# An antibody Fv against a bacterial GNAT family N-acetyltransferase

Our starting design is an antibody Fv that sits across the strands and neighboring loops of its target, a bacterial GNAT family N-acetyltransferase.

Here is the target: MIRIIPPVTHIETIAEAPAIRELHRLRQQYGPGRWRKKKGIALVETEDGANQLAEIHWYEAHGIGKVKMKVKRWL

And here is the starting design: VH: QVQLVQSGAEVKKPGASVKVSCKASGYTFTDYIINWVRQATGQGLEWMGWMIPSEGIAGYAQKFQGRVTMTRNTSISTAYMELSSLRSEDTAVYYCARPFQDPRGGYYFVLGVWGQGTTVTVSS VL: QSVLTQPPSVSAAPGQKVTISCSGSSSNFVSFNLYWYQQLPGTAPKLLIYSSNRRASGIPDRFSGSKSGTSATLGITGLQTGDEADYYCGTIDVTDIPQTVFGGGTKLTVL

A model of the two together, with the target as the first chain:
């Protein structure tokens, strides 16, 4: 079981609506808004206090917050 | 055996810069972050930042933001820490360190392998 | 940034037991394990304890660690003159970028 530990740092926007492939699903599940796909770096706890930095991806929109946060790759 | 070997002692004047090197051997250099920690004479340990060798991305303690740059050359498995605008307070031993690894996984901020230290003296 | 508080010094006779405390007051301290380093004079720090209570490879079992609430303890039994060193606790701090923080250190004197 993994746990992403805030904060996320080194944050960059990597796509904006309408360039997001999942835009229709995001709007359907979470609502209309100016959606952005973002990446950053966070500490991720794996098990028994073991941890590693990882590149994290998510989507966000003003008024809704961050959704679908996932580990993209280990650093 | 896993080893970090640092460059030799440096004597600098206030306002100068110093660049300390840290050569890794005995493991895949790009698999682990490198931390930099310093210790002034008779004082405690002070974390300065980490650098991710595979990406060249670094994160710095707020105290050093703007004065420190951490880099690497992956072809020779070497990490670097450069500190600019030196002051007498920067007189310290500077260490590079790598995370501890056990069979279950890594502990990225538990420093299991340390370099021998590089003494930097800043005097007028 | 989290502050880890250690006593500046402790002492005990050879063969005796000593404990070294490390305390923190933040939710960060409660959330993360502690680790301990030994620094012999003129040398780099050496990892003793990680995950609050696990010994690093090659560390004798007379070294032990524990953590409860806002406090952690390094225990050393069967004291030897070679244990005379500075001891540092450390933990992960995530109030800014993920990083390690250290206690101020404890000088152990073996009398």
């Amino acid at each position: 079981m993994i746990r992403i530990i805030p904060p996320v740092t080194h944050i960059e926007t990597i796509a904006e609506a309408p360039a997001i492939r999942e835009l229709h699903r995001l709007r359907q599940q979470y609502g209309p808004g100016r959606w952005r796909k973002k990446k950053g770096i966070a500490l991720v706890e794996t098990e028994d206090g073991a941890n590693q930095l990882a590149e994290i991806h998510w989507y966000e929109a003003h008024g809704i917050g961050k959704v679908k946060m996932k580990v993209k790759r280990w650093l | 055996q896993v080893q970090l070997v640092q460059s030799g002692a440096e004597v600098k004047k206030p306002g100068a810069s110093v660049k300390v090197s840290c050569k890794a051997s005995g493991y895949t250099f790009t698999d682990y972050i490198i931390n930099w920690v310093r210790q002034a004479t008779g004082q405690g340990l002070e974390w300065m930042g980490w650098m991710i060798p595979s990406e060249g991305i670094a994160g710095y303690a707020q105290k050093f933001q703007g004065r420190v740059t951490m880099t690497r050359n992956t072809s020779i498995s070497t990490a670097y820490m450069e500190l600019s605008s030196l002051r007498s307070e920067d007189t310290a031993v500077y260490y590079c360190a790598r995370p501890f690894q056990d069979p279950r996984g890594g502990y990225y901020f538990v420093l299991g392998v340390w370099g021998q230290g590089t003494t930097v003296t800043v005097s007028s | 940034q989290s502050v880890l508080t250690q006593p500046p010094s402790v002492s005990a006779a050879p063969g005796q037991k000593v404990t070294i405390s490390c305390s923190g007051s933040s939710s960060n301290f409660v959330s993360f394990n502690l680790y301990w380093y030994q620094q012999l004079p003129g040398t780099a720090p050496k990892l003793l304890i990680y995950s609050s209570n696990r010994r690093a490879s090659g560390i004798p079992d007379r070294f032990s660690g524990s953590k409860s609430g806002t406090s952690a303890t390094l225990g050393i039994t069967g004291l030897q003159t070679g244990d005379e060193a500075d001891y540092y606790c450390g933990t992960i701090d995530v109030t800014d970028i993920p990083q390690t923080v250290f206690g101020g250190g404890t000088k152990l004197t073996v009398l």

Numbering is sequential along each chain. Heavy-chain CDR-H3 runs beside target residues D48 to L53, making backbone hydrogen bonds with target N51, while CDR-H2 reaches target H10, R73 and L75. The light-chain loops cover target I5, T9, L43 and L53.

All the structures and binding changes we discuss come from computational prediction, with nothing measured at the bench. We compare each mutant with the parent, meaning the best design so far.

## Heavy-chain Y107->H

With heavy-chain Y107->H in CDR-H3, predicted affinity is essentially unchanged. The tyrosine rests against target G49 and A50, whereas histidine only grazes that turn. In this pose, the packing seems to contribute little. We keep the tyrosine.

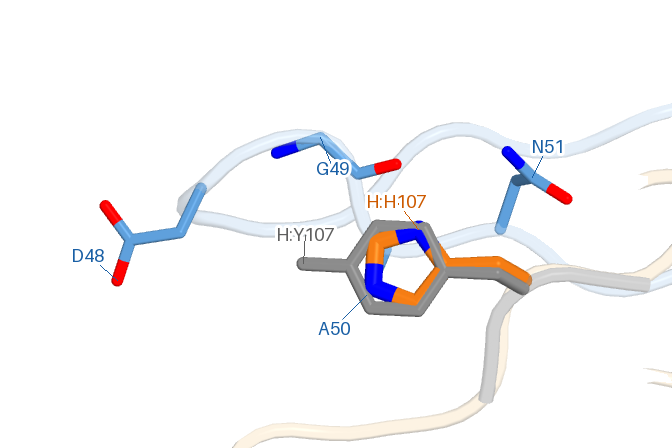
Heavy-chain Y107->H, with the old side chain gray, the new one orange, and target D48, G49, A50 and N51 blue. Only one of the repeated predictions is pictured each time, with dashes for its possible hydrogen bonds; the description keeps to bonds found in a majority of the models.

## Light-chain P98->E

Light-chain P98->E, in CDR-L3, makes predicted affinity fall sharply. The proline lies against target L43 and L53. The mutant cannot be placed reliably, so its contacts are unknown, but burying a charge against leucines would plausibly be costly. Proline stays.

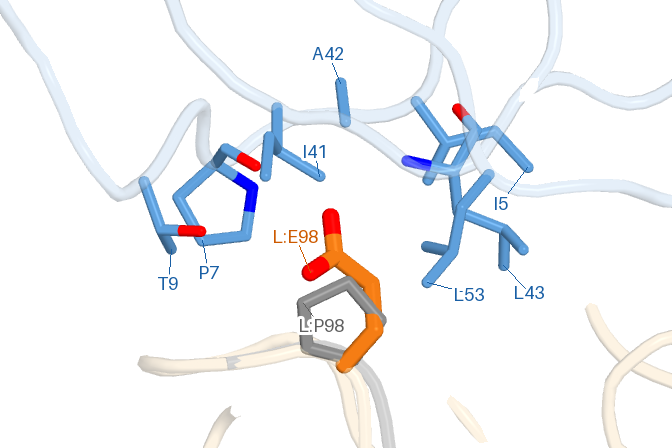
Light-chain P98->E, with the mutant laid onto the parent's pose, near target residues including I41, L43 and L53.

## Light-chain N33->P

In CDR-L1 we have light-chain N33->P, and predicted affinity rises sharply. Asparagine and proline both merely brush target G49, so direct contact hardly explains it.

Look instead at CDR-H3. Heavy-chain G106 gives up its backbone hydrogen bond with target N51, and heavy-chain Y107 forms one, leaving target G49 for Q52. Heavy-chain Y108 now meets target A50. Proline restricts the backbone, and may shape CDR-L1 so that the neighboring CDR-H3 settles differently along the target strand. This mutant becomes the parent.

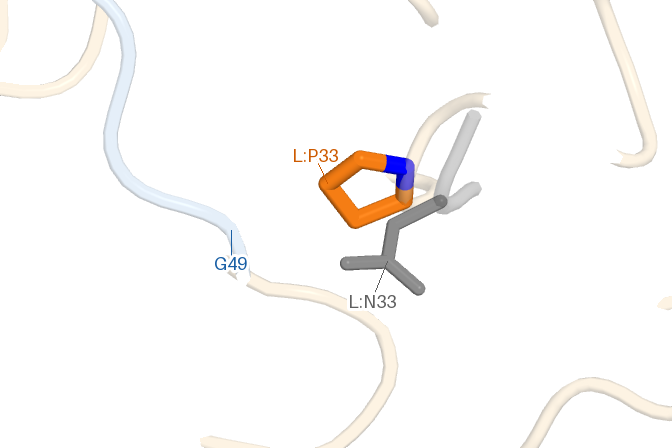
Light-chain N33->P beside target G49.

## Heavy-chain Y107->F

Heavy-chain Y107->F is computed to be strongly unfavorable. The tyrosine now pairs its backbone with target N51 and leans on Q52, while phenylalanine holds no lasting contact. Only a hydroxyl is removed, which suggests that it helps support this loop arrangement. Remember that histidine was tolerated in a different parent, before the loop moved. We retain tyrosine.

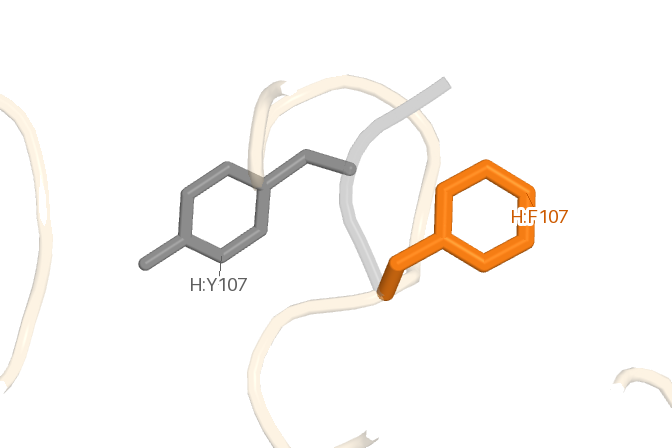
Heavy-chain Y107->F, with the parent laid onto the mutant's pose and no target residue close enough to draw.

## Heavy-chain Y107->S

Predicted affinity decreases steeply with heavy-chain Y107->S. Serine only skims target N51, keeping neither the backbone bond nor the contact with Q52. Heavy-chain F109 also loses its packing against target N51, and light-chain I92 against target L43. Apparently a hydroxyl without the ring is not enough, and the parent stands.

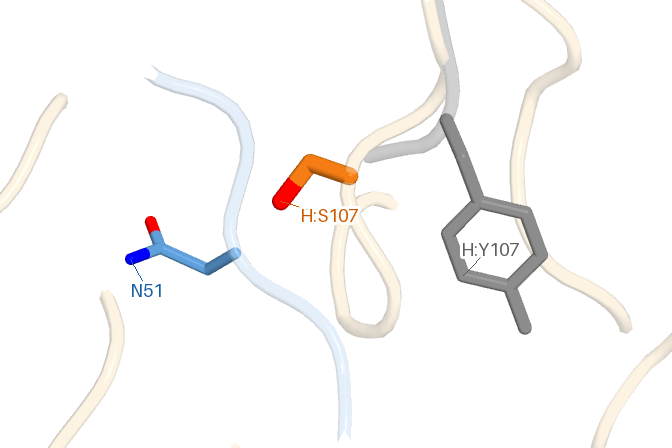
Heavy-chain Y107->S near target N51, with the parent laid onto the mutant's pose.

## Heavy-chain Y108->L

One residue along, heavy-chain Y108->L brings a large decrease in predicted affinity. Tyrosine covers target G49 and A50; leucine moves to N51 and L53, hydrogen bonding to N51 through its backbone. Meanwhile heavy-chain F109 loses its own backbone bond to target N51 and its contact with L43. The leucine seems to gain its contacts at its neighbor's expense, and we leave it behind.

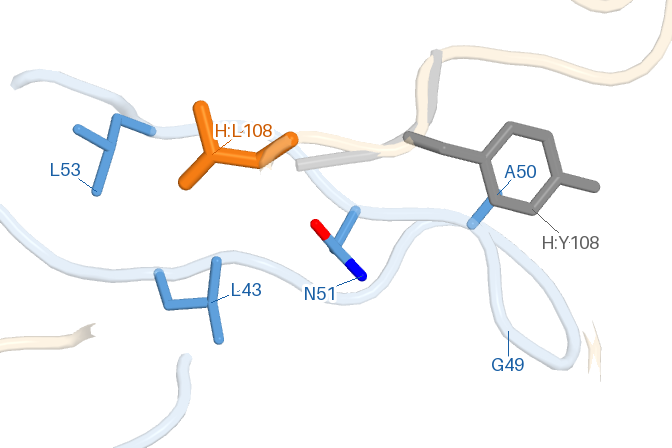
Heavy-chain Y108->L among target L43, G49, A50, N51 and L53.

## Light-chain P33->Y

Back in CDR-L1, light-chain P33->Y is computed to be highly unfavorable. Either residue scarcely reaches target G49, but CDR-H3 slips toward its starting arrangement. The backbone bond with target N51 returns from heavy-chain Y107 to G106, and heavy-chain Y108 leaves target A50. This supports an indirect role for the proline, which we keep.

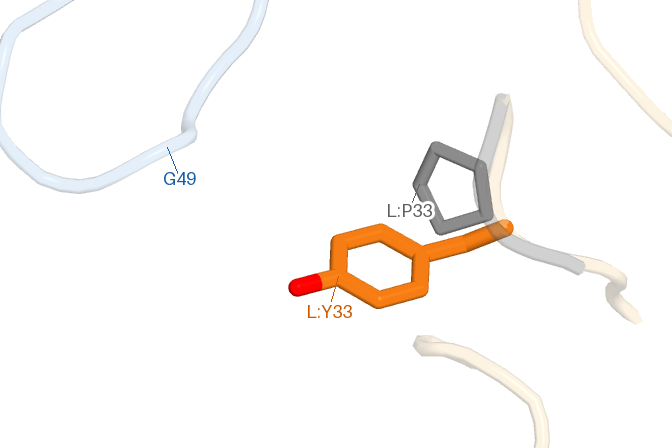
Light-chain P33->Y beside target G49.

## Light-chain I92->S

With light-chain I92->S in CDR-L3, predicted affinity falls a long way. Isoleucine fits against target L43 and N51, and the small, polar serine hardly reaches either. Light-chain V94 and F32 pick up contacts with those target residues, but apparently cannot replace the missing hydrophobic bulk. Isoleucine remains.

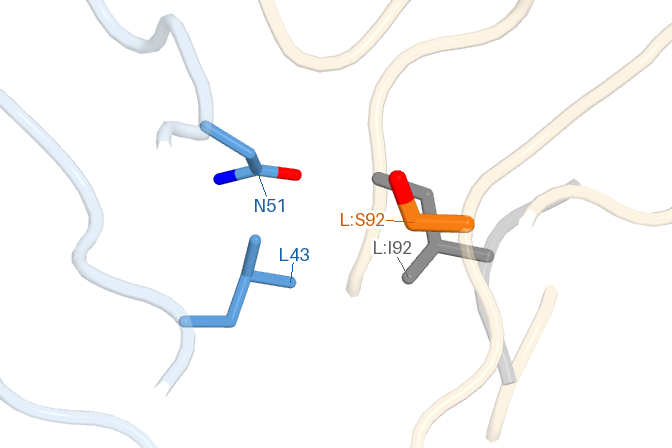
Light-chain I92->S with target L43 and N51.

## Heavy-chain P99->V

Predicted affinity decreases with heavy-chain P99->V, at the base of CDR-H3. Neither residue has a persistent contact with the target, so contacts do not explain the result. Proline may help set the loop's shape, and it stays in the parent.

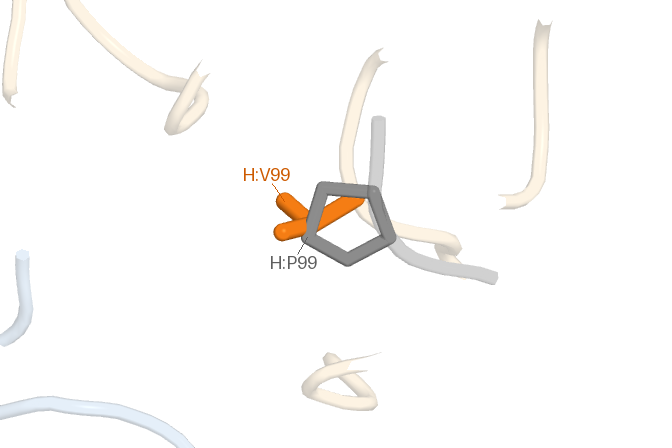
Heavy-chain P99->V, with no target residue near enough to draw.

## Light-chain I92->Y

For light-chain I92->Y, predicted affinity decreases greatly. Tyrosine preserves the contact with target L43 and replaces packing against N51 with a hydrogen bond. However, heavy-chain Y107 loses target N51 and Q52, and heavy-chain Y108 loses target A50. The larger ring may displace CDR-H3. Together with serine, this suggests a site suited to a medium-sized hydrophobic residue, and we keep isoleucine.

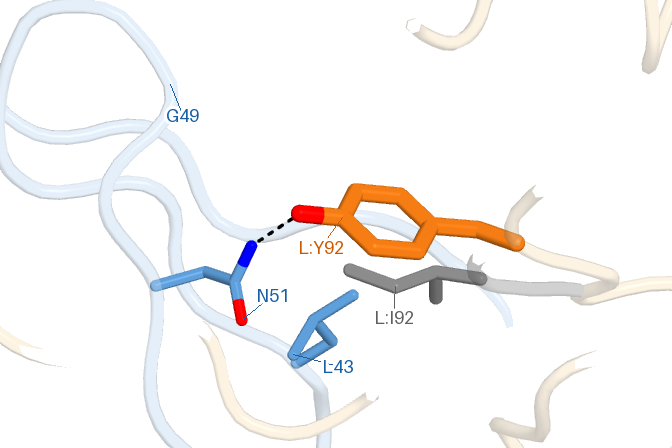
Light-chain I92->Y with target L43, G49 and N51.

## Heavy-chain Y107->N

Heavy-chain Y107->N produces a steep fall in predicted affinity. Asparagine uses its side chain to hydrogen bond to the backbone of target N51, and lacks the tyrosine's packing against Q52. Heavy-chain Y108 takes over that packing and the backbone pairing with target N51, which heavy-chain F109 loses. The loop appears to slide out of register. The parent is unchanged.

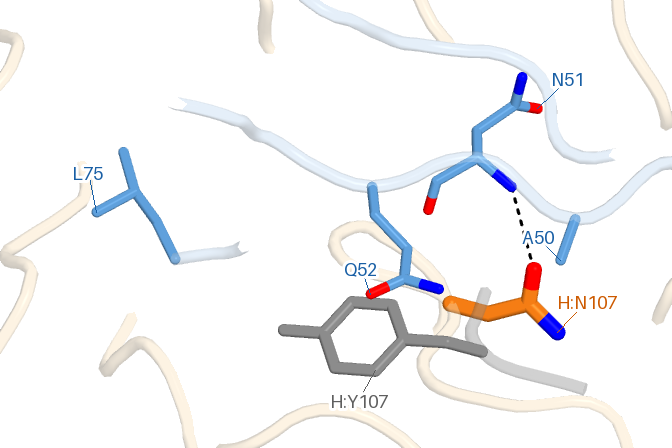
Heavy-chain Y107->N with target A50, N51, Q52 and L75.

## Light-chain L34->M

The CDR-L1 mutation light-chain L34->M is computed to be unfavorable. Neither side chain steadily engages the target, leaving no explanation in the contacts. Leucine might support the loop beside light-chain P33 better than flexible methionine does. We continue with leucine.

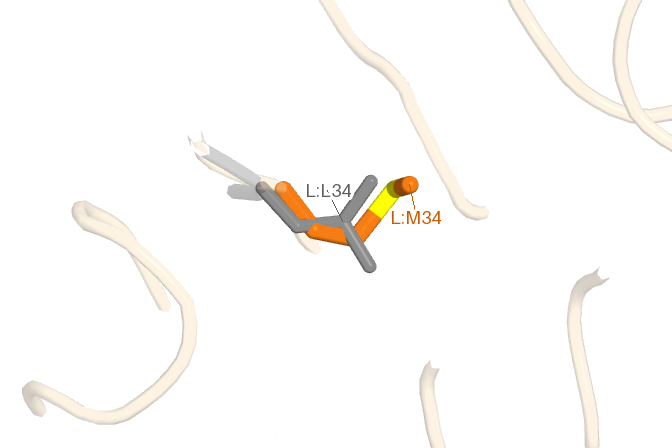
Light-chain L34->M, with no target residue within drawing range.

## Light-chain V94->T

With light-chain V94->T in CDR-L3, predicted affinity holds about level. Both residues sit against target I5. Threonine has nearly the same branched shape as valine, which seems sufficient despite its hydroxyl. The parent keeps valine.

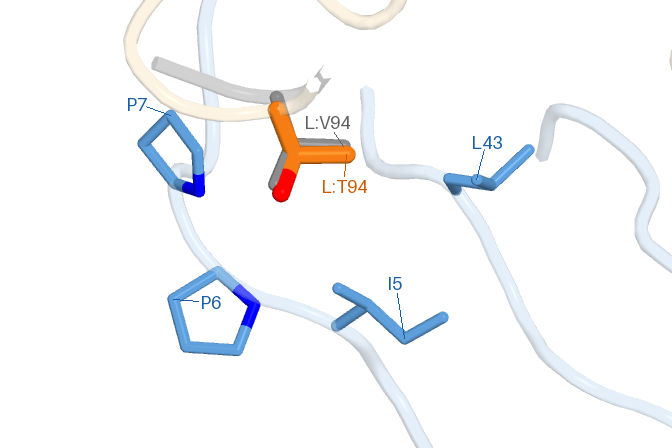
Light-chain V94->T near target I5, P6, P7 and L43.

## Light-chain V94->A

At the same position, light-chain V94->A makes predicted affinity fall. Valine presses against target I5, while alanine makes only glancing contact with I5, P6 and P7. Alongside threonine, this suggests that reach matters more here than strict hydrophobicity. Valine stays.

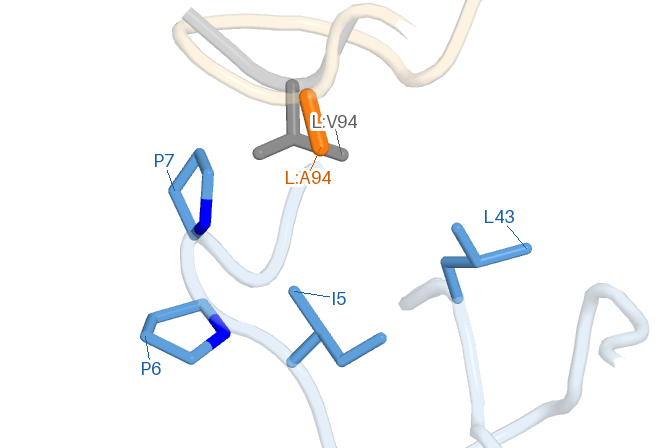
Light-chain V94->A near target I5, P6, P7 and L43.

## Heavy-chain G106->K

With heavy-chain G106->K in CDR-H3, predicted affinity increases. The parent's glycine has no stable hold on the target, whereas lysine lies along target E47 and A50. Its long side chain adds packing, and its positive charge may suit this acidic turn, although no salt bridge from it is seen. Heavy-chain Y107 loses its backbone bond with target N51, so that bond appears dispensable. We take this mutant as the parent.

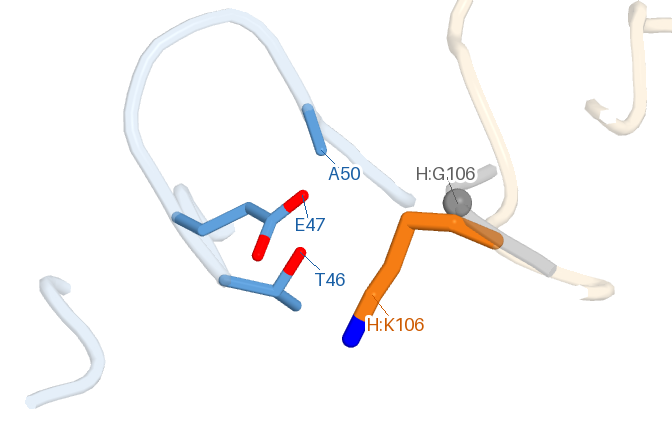
Heavy-chain G106->K with target T46, E47 and A50.

## Light-chain V94->T alongside heavy-chain K106

On this parent, light-chain V94->T is computed to be roughly neutral. Threonine again preserves valine's contact with target I5, consistent with shape being what counts here. We carry valine forward.

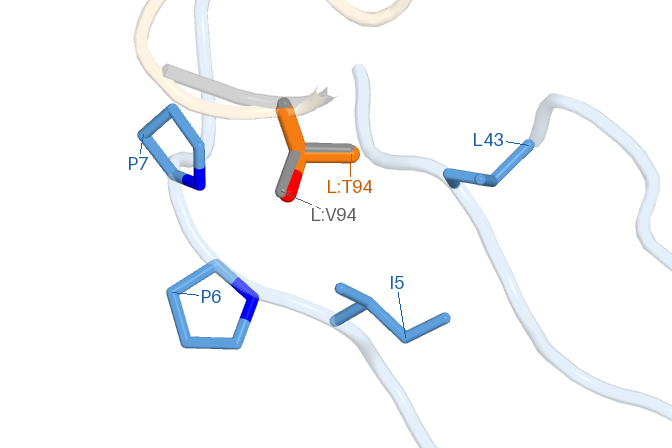
Light-chain V94->T with target I5, P6, P7 and L43.

## Heavy-chain G59->N

In CDR-H2, heavy-chain G59->N decreases predicted affinity. Glycine scarcely meets target H10, and asparagine hydrogen bonds to it. But the backbone of heavy-chain A58 loses its bond to that same histidine, plausibly a poor exchange. Heavy-chain Y107 regains its backbone bond with target N51 without rescuing the mutant, so glycine remains.

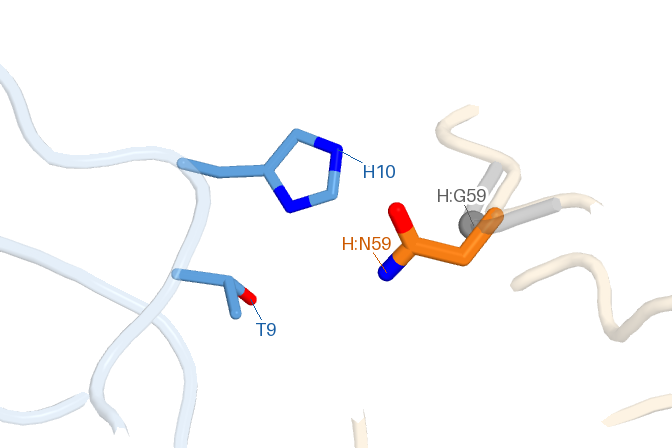
Heavy-chain G59->N beside target T9 and H10.

## Light-chain N33->P / heavy-chain G106->K

The best design overall carries light-chain N33->P / heavy-chain G106->K. Its predicted affinity is far above that of the starting design, and its interface is modelled with confidence.

Here is its sequence: VH: QVQLVQSGAEVKKPGASVKVSCKASGYTFTDYIINWVRQATGQGLEWMGWMIPSEGIAGYAQKFQGRVTMTRNTSISTAYMELSSLRSEDTAVYYCARPFQDPRGKYYFVLGVWGQGTTVTVSS VL: QSVLTQPPSVSAAPGQKVTISCSGSSSNFVSFPLYWYQQLPGTAPKLLIYSSNRRASGIPDRFSGSKSGTSATLGITGLQTGDEADYYCGTIDVTDIPQTVFGGGTKLTVL

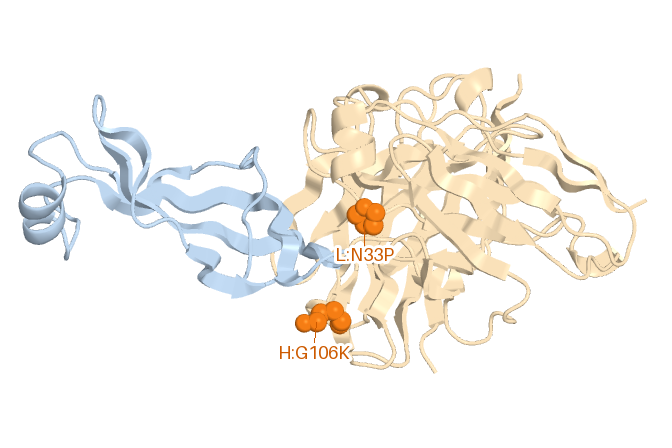
The whole final complex, with the target pale blue, the binder pale orange, and the side chains from light-chain N33->P / heavy-chain G106->K as orange spheres.

So what does this target want from a binder? The predictions favor hydrophobic cover over target L43 and L53, supplied by heavy-chain I33, W50 and F109 and light-chain I92 and P98. They also favor CDR-H3 lying along the target strand, with heavy-chain F109 pairing its backbone with target N51. Tyrosines at heavy-chain 107 and 108 and proline at light-chain 33 appear to maintain that arrangement.

Around this center, they favor lysine at heavy-chain 106 beside target E47, and a branched valine or threonine at light-chain 94 against target I5. The model also has salt bridges from heavy-chain R104 to target E47 and from heavy-chain E55 to target R73, though neither binder residue is tested by mutation.

The predictions argue against an acidic residue facing the target's leucines, a much smaller or larger residue at light-chain 92, and alanine at light-chain 94. They prefer heavy-chain P99 and light-chain L34 to the replacements tried, even without steady target contact. And they favor leaving glycine at heavy-chain 59, with target H10 bonded to the neighboring backbone: a new hydrogen bond has to be weighed against whatever it displaces.